# Nanobody substitutions against a bacterial cytoplasmic protein

Target, a bacterial cytoplasmic protein or one domain of it: MINHFEEAHRFSRFNRKSLESDSTCGCFYCIEIYHPEKIDDWADEDENTAICPYCGIDSVIGESSGYPITKEFLKSMHEVWF

Starting nanobody (both chains numbered sequentially): QVQLVESGGGLVQAGDSLRLSCAASGLSSDDYYMGWFRQAPGREREFVASIRSNTDTTYGTDSVKGRFAISRDNAKNTMYLQMNSLKPEDTAVYYCAAFEYEYYGRRKMYWGQGTQVTVSS

The predicted pose of the binder on its target:
Amino acid sequence: MINHFEEAHRFSRFNRKSLESDSTCGCFYCIEIYHPEKIDDWADEDENTAICPYCGIDSVIGESSGYPITKEFLKSMHEVWF
Amino acid sequence: QVQLVESGGGLVQAGDSLRLSCAASGLSSDDYYMGWFRQAPGREREFVASIRSNTDTTYGTDSVKGRFAISRDNAKNTMYLQMNSLKPEDTAVYYCAAFEYEYYGRRKMYWGQGTQVTVSS
Repeated sequence: MINHFEEAHRFSRFNRKSLESDSTCGCFYCIEIYHPEKIDDWADEDENTAICPYCGIDSVIGESSGYPITKEFLKSMHEVWF
Repeated sequence: QVQLVESGGGLVQAGDSLRLSCAASGLSSDDYYMGWFRQAPGREREFVASIRSNTDTTYGTDSVKGRFAISRDNAKNTMYLQMNSLKPEDTAVYYCAAFEYEYYGRRKMYWGQGTQVTVSS
């Protein structure tokens, strides 16, 4: 069985370029959904991985991932990864 | 092995202040997250405030903005939560949490044992 919640995680890393073209993203730790313009802190050596502006955890995925950015999907990711 | 030790909880009156401490050991990276969460009886654990070690960037939930302040002492590897103007609804077990920002693999969140804060009216 393919687990979409596990598969979606890869879109939470090195996602700066993708997020810059998105209008919606969400954090699968704190379940906040917002416009990527709210992101002002970036992890890794090249500053390419988004840090959630509400909780400070690098667990943000955008609509360009192809997964639904909904509270239900993010909560399910939370259960898998946290 | 990462260990987190909370201290500073107790019983106080509404309007009082309290300062929580979380001493961390065993973290191998200089760029890590430390945060405070709280859980009242019958409620889900909720985020309170956090700080990024590398930049001292802070985050905090709206319900405590203006009353709680998070800070860090890098030399002691210790995070603090200054809680002012305490209200009975702040009553909870407060947990320290930490993780190192991971670029690969599964995340590992470390938790302390918790310290009780009780605010009487």

All structures and binding outcomes below were predicted computationally, and none was measured.

## 1. Y104->G

Y104->G in CDR3 left predicted binding essentially unchanged. Tyrosine and glycine both only grazed target R13, suggesting that the ring contributed little.

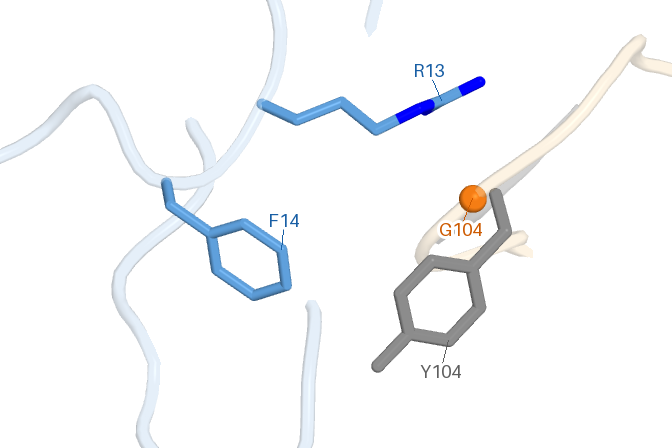
Y104->G near target R13 and F14, with the old side chain gray, the new one orange and target residues blue. Throughout, dashed lines are the polar contacts of just the one model drawn; the text counts only contacts that most of the models share.

## 2. T57->I

T57->I in CDR2 reduced predicted binding. Threonine had lain at the edge of target D41, and the variant could not be placed reliably. A purely hydrophobic side chain may be poorly suited to this acidic neighbor.

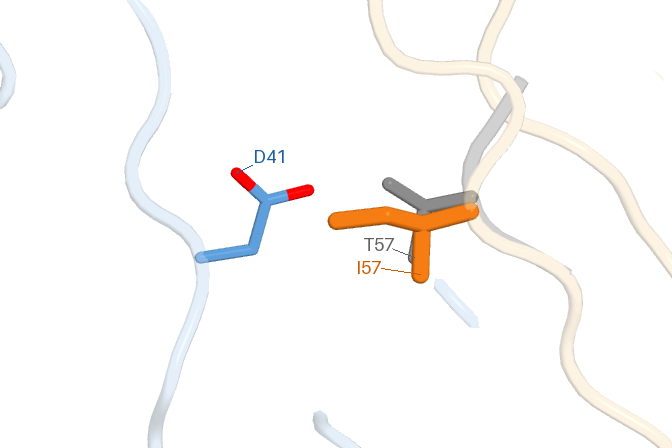
T57->I near target D41.

## 3. Y59->R + Y101->I + E102->D

With Y59->R + Y101->I + E102->D, the modelled interface deteriorated sharply, leaving no reliable pose. In CDR2, Y59 had hydrogen-bonded to target D41 and covered target P53 through G56. In CDR3, Y101 had rested on target I51 and D58 and bonded to the target's G56 backbone, while the E102 backbone had bonded to target R13. Removing both rings was plausibly costly, although their effects were not separated.

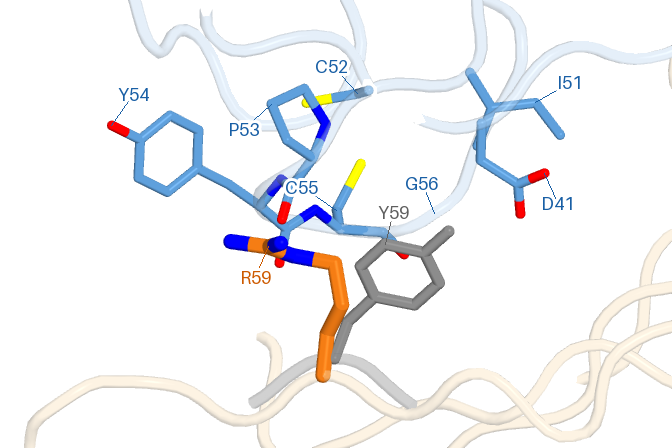
Y59->R, overlaid on the earlier pose, with target D41 and I51 through G56.

## 4. Y104->F

Predicted binding was about the same after Y104->F. Phenylalanine made no persistent target contact, and the links from binder E102 to target R13 and binder M109 to target Y29 disappeared without evident cost.

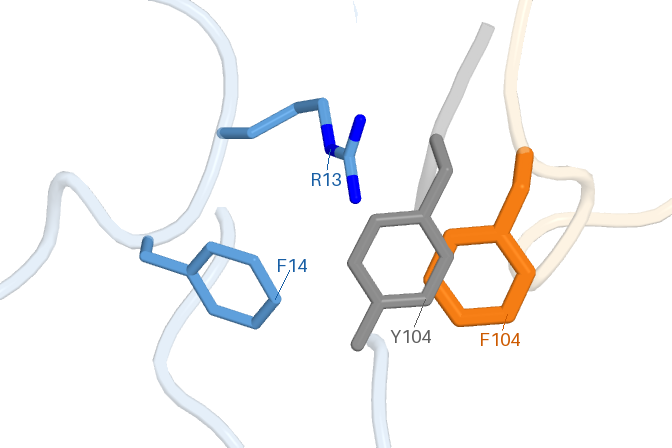
Y104->F near target R13 and F14.

## 5. F99->K

F99->K in CDR3 had no appreciable effect on predicted binding. Packing against target I57 gave way to a salt bridge with target D58, and binder E102 lost its backbone bond to target R13. The gain and losses may have balanced.

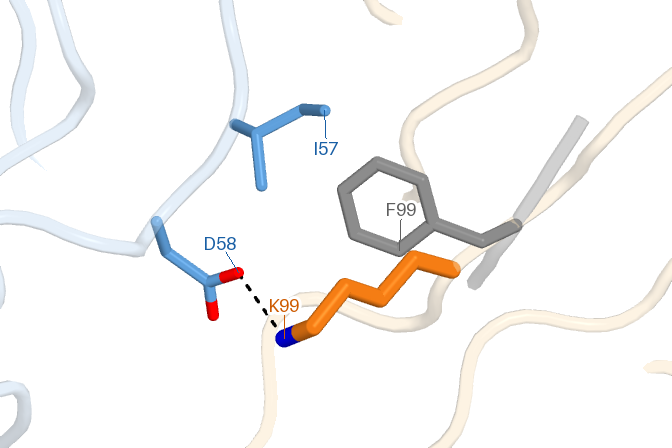
F99->K beside target I57 and D58.

## 6. M109->Y

M109->Y in CDR3 was expected to reduce affinity. Methionine had lain against target Y29, whereas the tyrosine variant had no dependable pose. A rigid ring may fit this space less readily than a flexible chain.

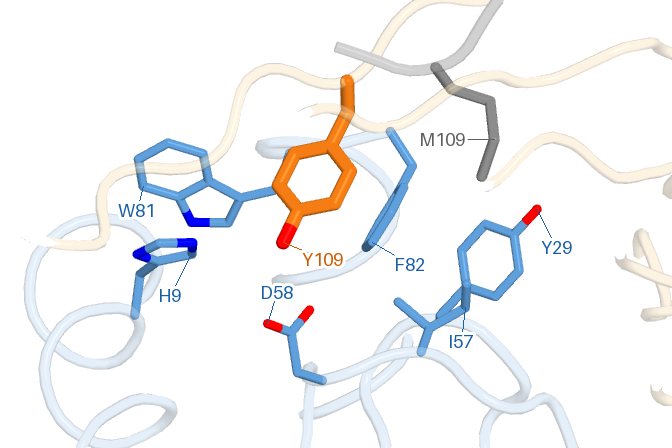
M109->Y among target H9, Y29, I57, D58, W81 and F82.

## 7. Y33->E + S50->R + Y104->M

Y33->E + S50->R + Y104->M greatly reduced predicted binding, and no credible pose emerged. Y33 in CDR1 had covered target G56 and I57, S50 in CDR2 had hydrogen-bonded to the target's C55 backbone, and Y104 had been peripheral. Placing charges against this uncharged stretch was a possible cause.

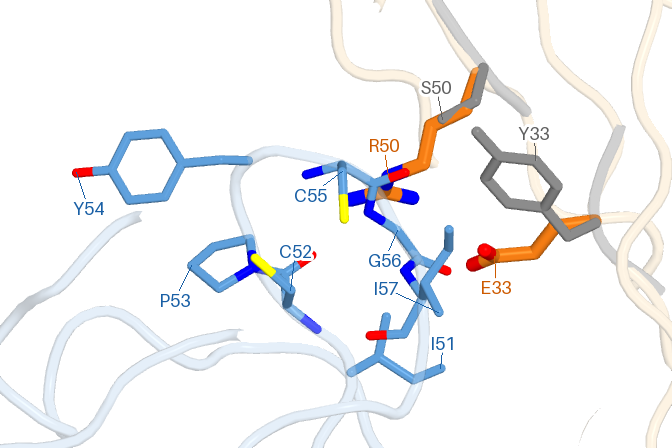
S50->R and Y33->E, overlaid on the earlier pose, with target I51 through I57.

## 8. Y33->F + Y103->S + R106->K

Y33->F + Y103->S + R106->K improved predicted binding, and this design replaced the starting sequence as the running best. F33 preserved the packing on target G56 and I57. In CDR3, Y103 had bonded to target R13 and D44, whereas serine only brushed R13, and K106 remained as marginal to target W81 as arginine had been. Binder E102 traded its bond to target R13 for packing on target D44. These contacts did not readily explain the gain.

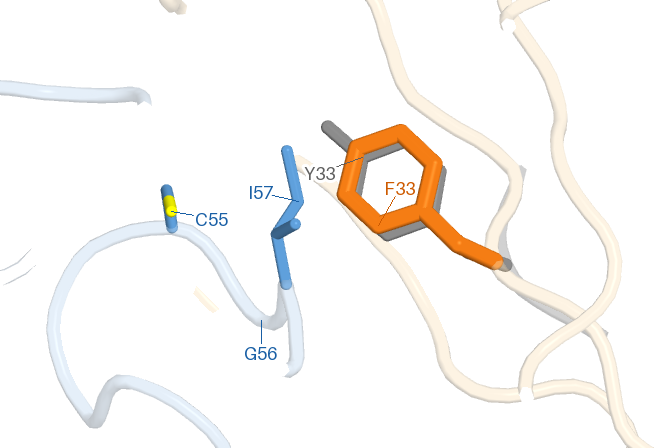
Y33->F beside target C55, G56 and I57.

## 9. Y101->R

Y101->R was predicted to weaken binding. Tyrosine had packed against target A43, I51 and D58 and bonded to the target's G56 backbone, but arginine scarcely reached D58. Binder R52 also lost its contacts with target D41, W42 and I51. New contacts from binder E44 to target K75 and binder M109 to target F82 apparently did not compensate.

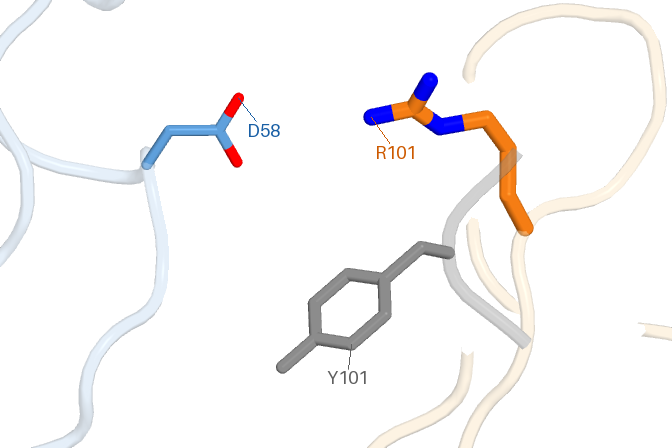
Y101->R near target D58, with the old binder overlaid on the new pose.

## 10. F33->L + T55->R + Y59->L

Predicted binding fell steeply with F33->L + T55->R + Y59->L, and the pose became uncertain. T55 in CDR2 had only skirted target D41, but F33 and Y59 had together covered target P53 through I57. Leucine offers neither a flat ring nor the hydroxyl available to bond with target D41, which may have contributed.

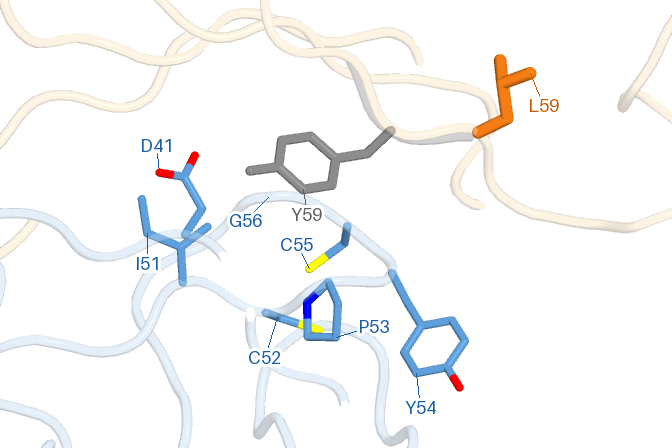
Y59->L, overlaid on the earlier pose, with target D41 and I51 through G56.

## 11. R107->W

The modelled interface deteriorated with R107->W in CDR3. Arginine had formed a salt bridge with target D58 and a hydrogen bond to its backbone. Tryptophan kept contact with target F82 and packed on target H9 and F28, but could not pair with the charge. The pose shifted, bringing framework F37 and E44 against target H78 and K75, respectively, and detaching binder R52 from target D41, W42 and I51.

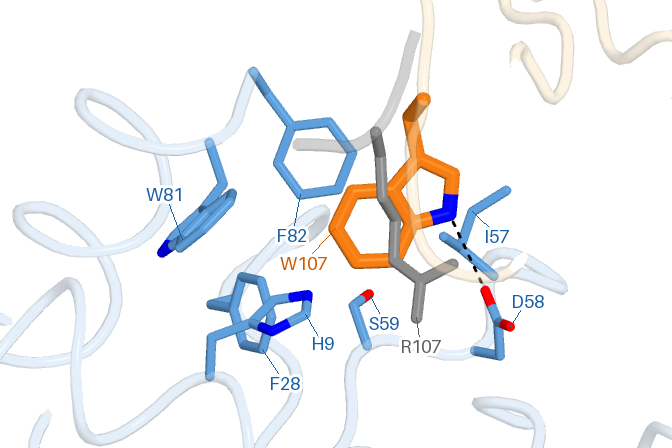
R107->W among target H9, F28, D58 and F82.

## 12. F33->Y

Restoring tyrosine through F33->Y reduced predicted binding, even though it kept the packing on target G56 and I57 and added a hydrogen bond to the target's C55 backbone. The bond may not have repaid the cost of burying a polar group. This isolated reversal suggested that phenylalanine had contributed to the gain in design 8.

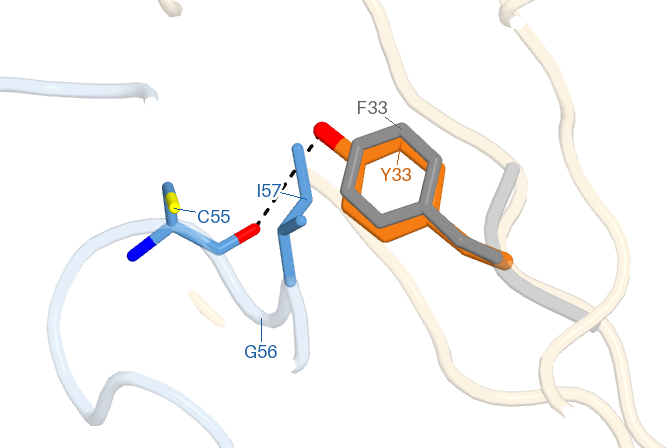
F33->Y beside target C55, G56 and I57.

## 13. S50->E

S50->E was expected to reduce affinity severely. Serine had hydrogen-bonded to the target's C55 backbone, and the glutamate variant had no trustworthy pose. Together with the arginine in design 7, this suggested little room for a long, charged side chain.

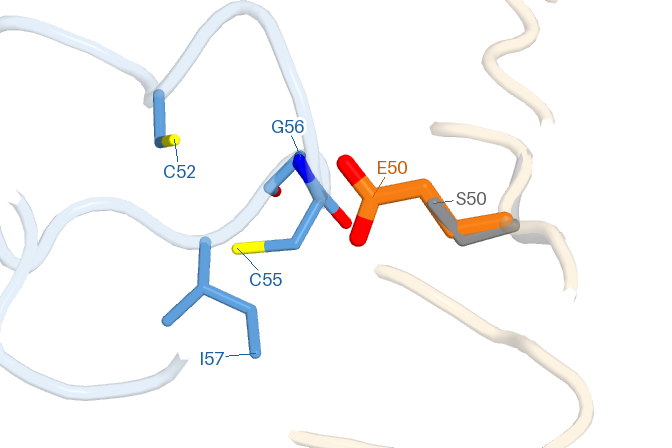
S50->E, overlaid on the earlier pose, with target C52, C55, G56 and I57.

## 14. T57->R

T57->R was predicted to strengthen binding and was carried into the running best. Where threonine had only approached target D41, arginine formed a salt bridge with target D40. Binder Y59 also gained packing on target I51, and binder F99 on target F82. A long, positive side chain appeared to suit this acidic patch, consistent with the result for isoleucine.

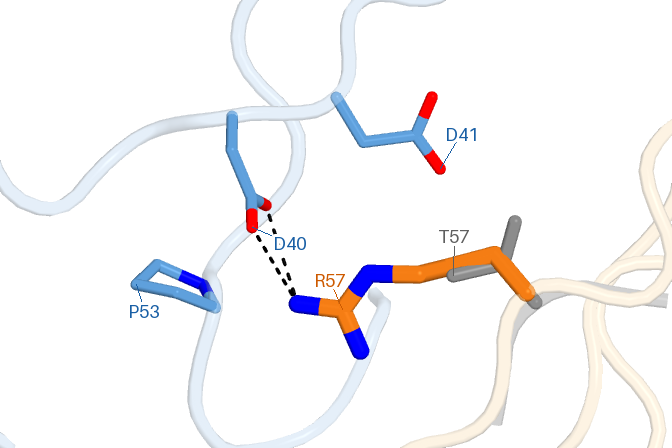
T57->R near target D40, D41 and P53.

## 15. F33->W

Predicted binding was reduced by F33->W. Like tyrosine, tryptophan retained the packing on target G56 and I57 and bonded to the target's C55 backbone. However, binder Y59 lost target I51, and binder R107 lost a hydrogen bond to target S12. Either larger ring may have disturbed the fit achieved by phenylalanine.

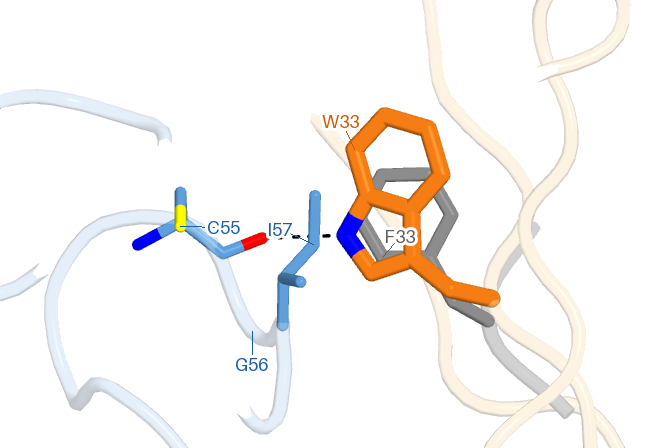
F33->W beside target C55, G56 and I57.

## 16. R57->I + Y59->S + R107->K

R57->I + Y59->S + R107->K caused a large reduction in predicted binding. I57 packed on target D41 but gave up the salt bridge with target D40. S59 replaced the broad contacts of tyrosine with a bond to the target's P53 backbone. K107 held target D58 and F82 but lost target H9, S12 and F28, while binder F99 moved from target F82 to D58. The loss could not be assigned to any single substitution.

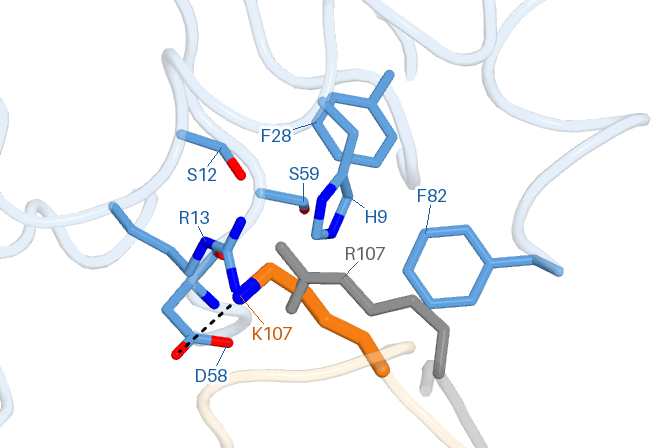
R107->K among target H9, S12, F28, D58 and F82.

## 17. F99->P

F99->P improved the modelled interface and was retained. Phenylalanine had packed on target I57 and F82, whereas proline lay against target Y29 and F82. The pose shifted, so that framework F47 reached target Y29 and C30 and framework E44 paired with target K75, while binder R52 released target D41 and W42. The compact, rigid proline may have let the framework settle closer.

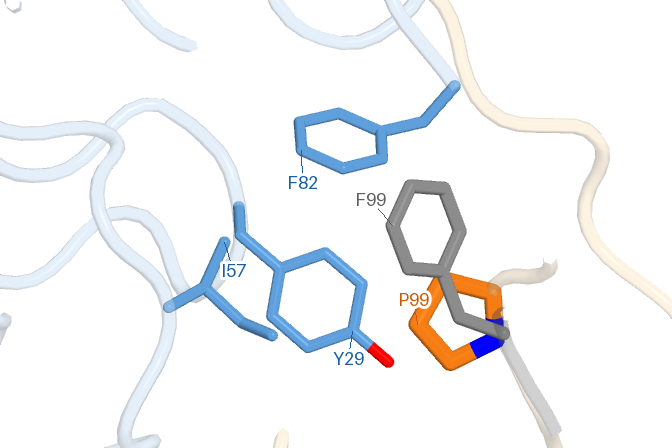
F99->P near target Y29, I57 and F82, with the old binder overlaid on the new pose.

## Final design and target preferences

Design 17 was the best overall, carrying Y33->F + T57->R + F99->P + Y103->S + R106->K. Its predicted binding was greatly improved over the start, although confidence in its interface was moderate.

Final sequence: QVQLVESGGGLVQAGDSLRLSCAASGLSSDDYFMGWFRQAPGREREFVASIRSNTDRTYGTDSVKGRFAISRDNAKNTMYLQMNSLKPEDTAVYYCAAPEYESYGKRKMYWGQGTQVTVSS

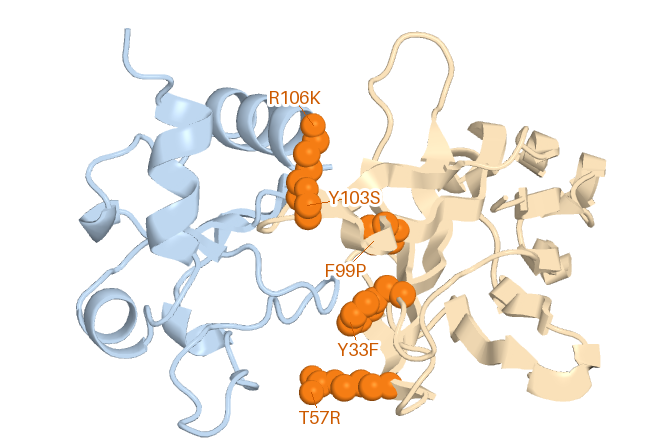
The final complex, with the target pale blue, the binder pale orange and side chains that differ from the start as orange spheres.

The predictions favored aromatic cover over target Y54 through I57, supplied by binder F33, F47 and Y59, with a small, neutral S50 bonding to the target's C55 backbone. Target Y29 and F82 took nonpolar packing from binder P99 and M109, with binder F37 also on Y29. Complementary charges surrounded these contacts: binder R57 paired with target D40 and D41, binder R107 with target D58, and binder E44 with target K75. Binder position 104 tolerated both glycine and phenylalanine.

The predictions disfavored larger, hydrogen-bonding rings at binder position 33, long charged residues at 50, isoleucine at 57, tryptophan at 107 and tyrosine at 109. They also favored keeping Y101 and Y59, although Y59 was only replaced alongside other substitutions. An added hydrogen bond or salt bridge did not by itself ensure better predicted binding.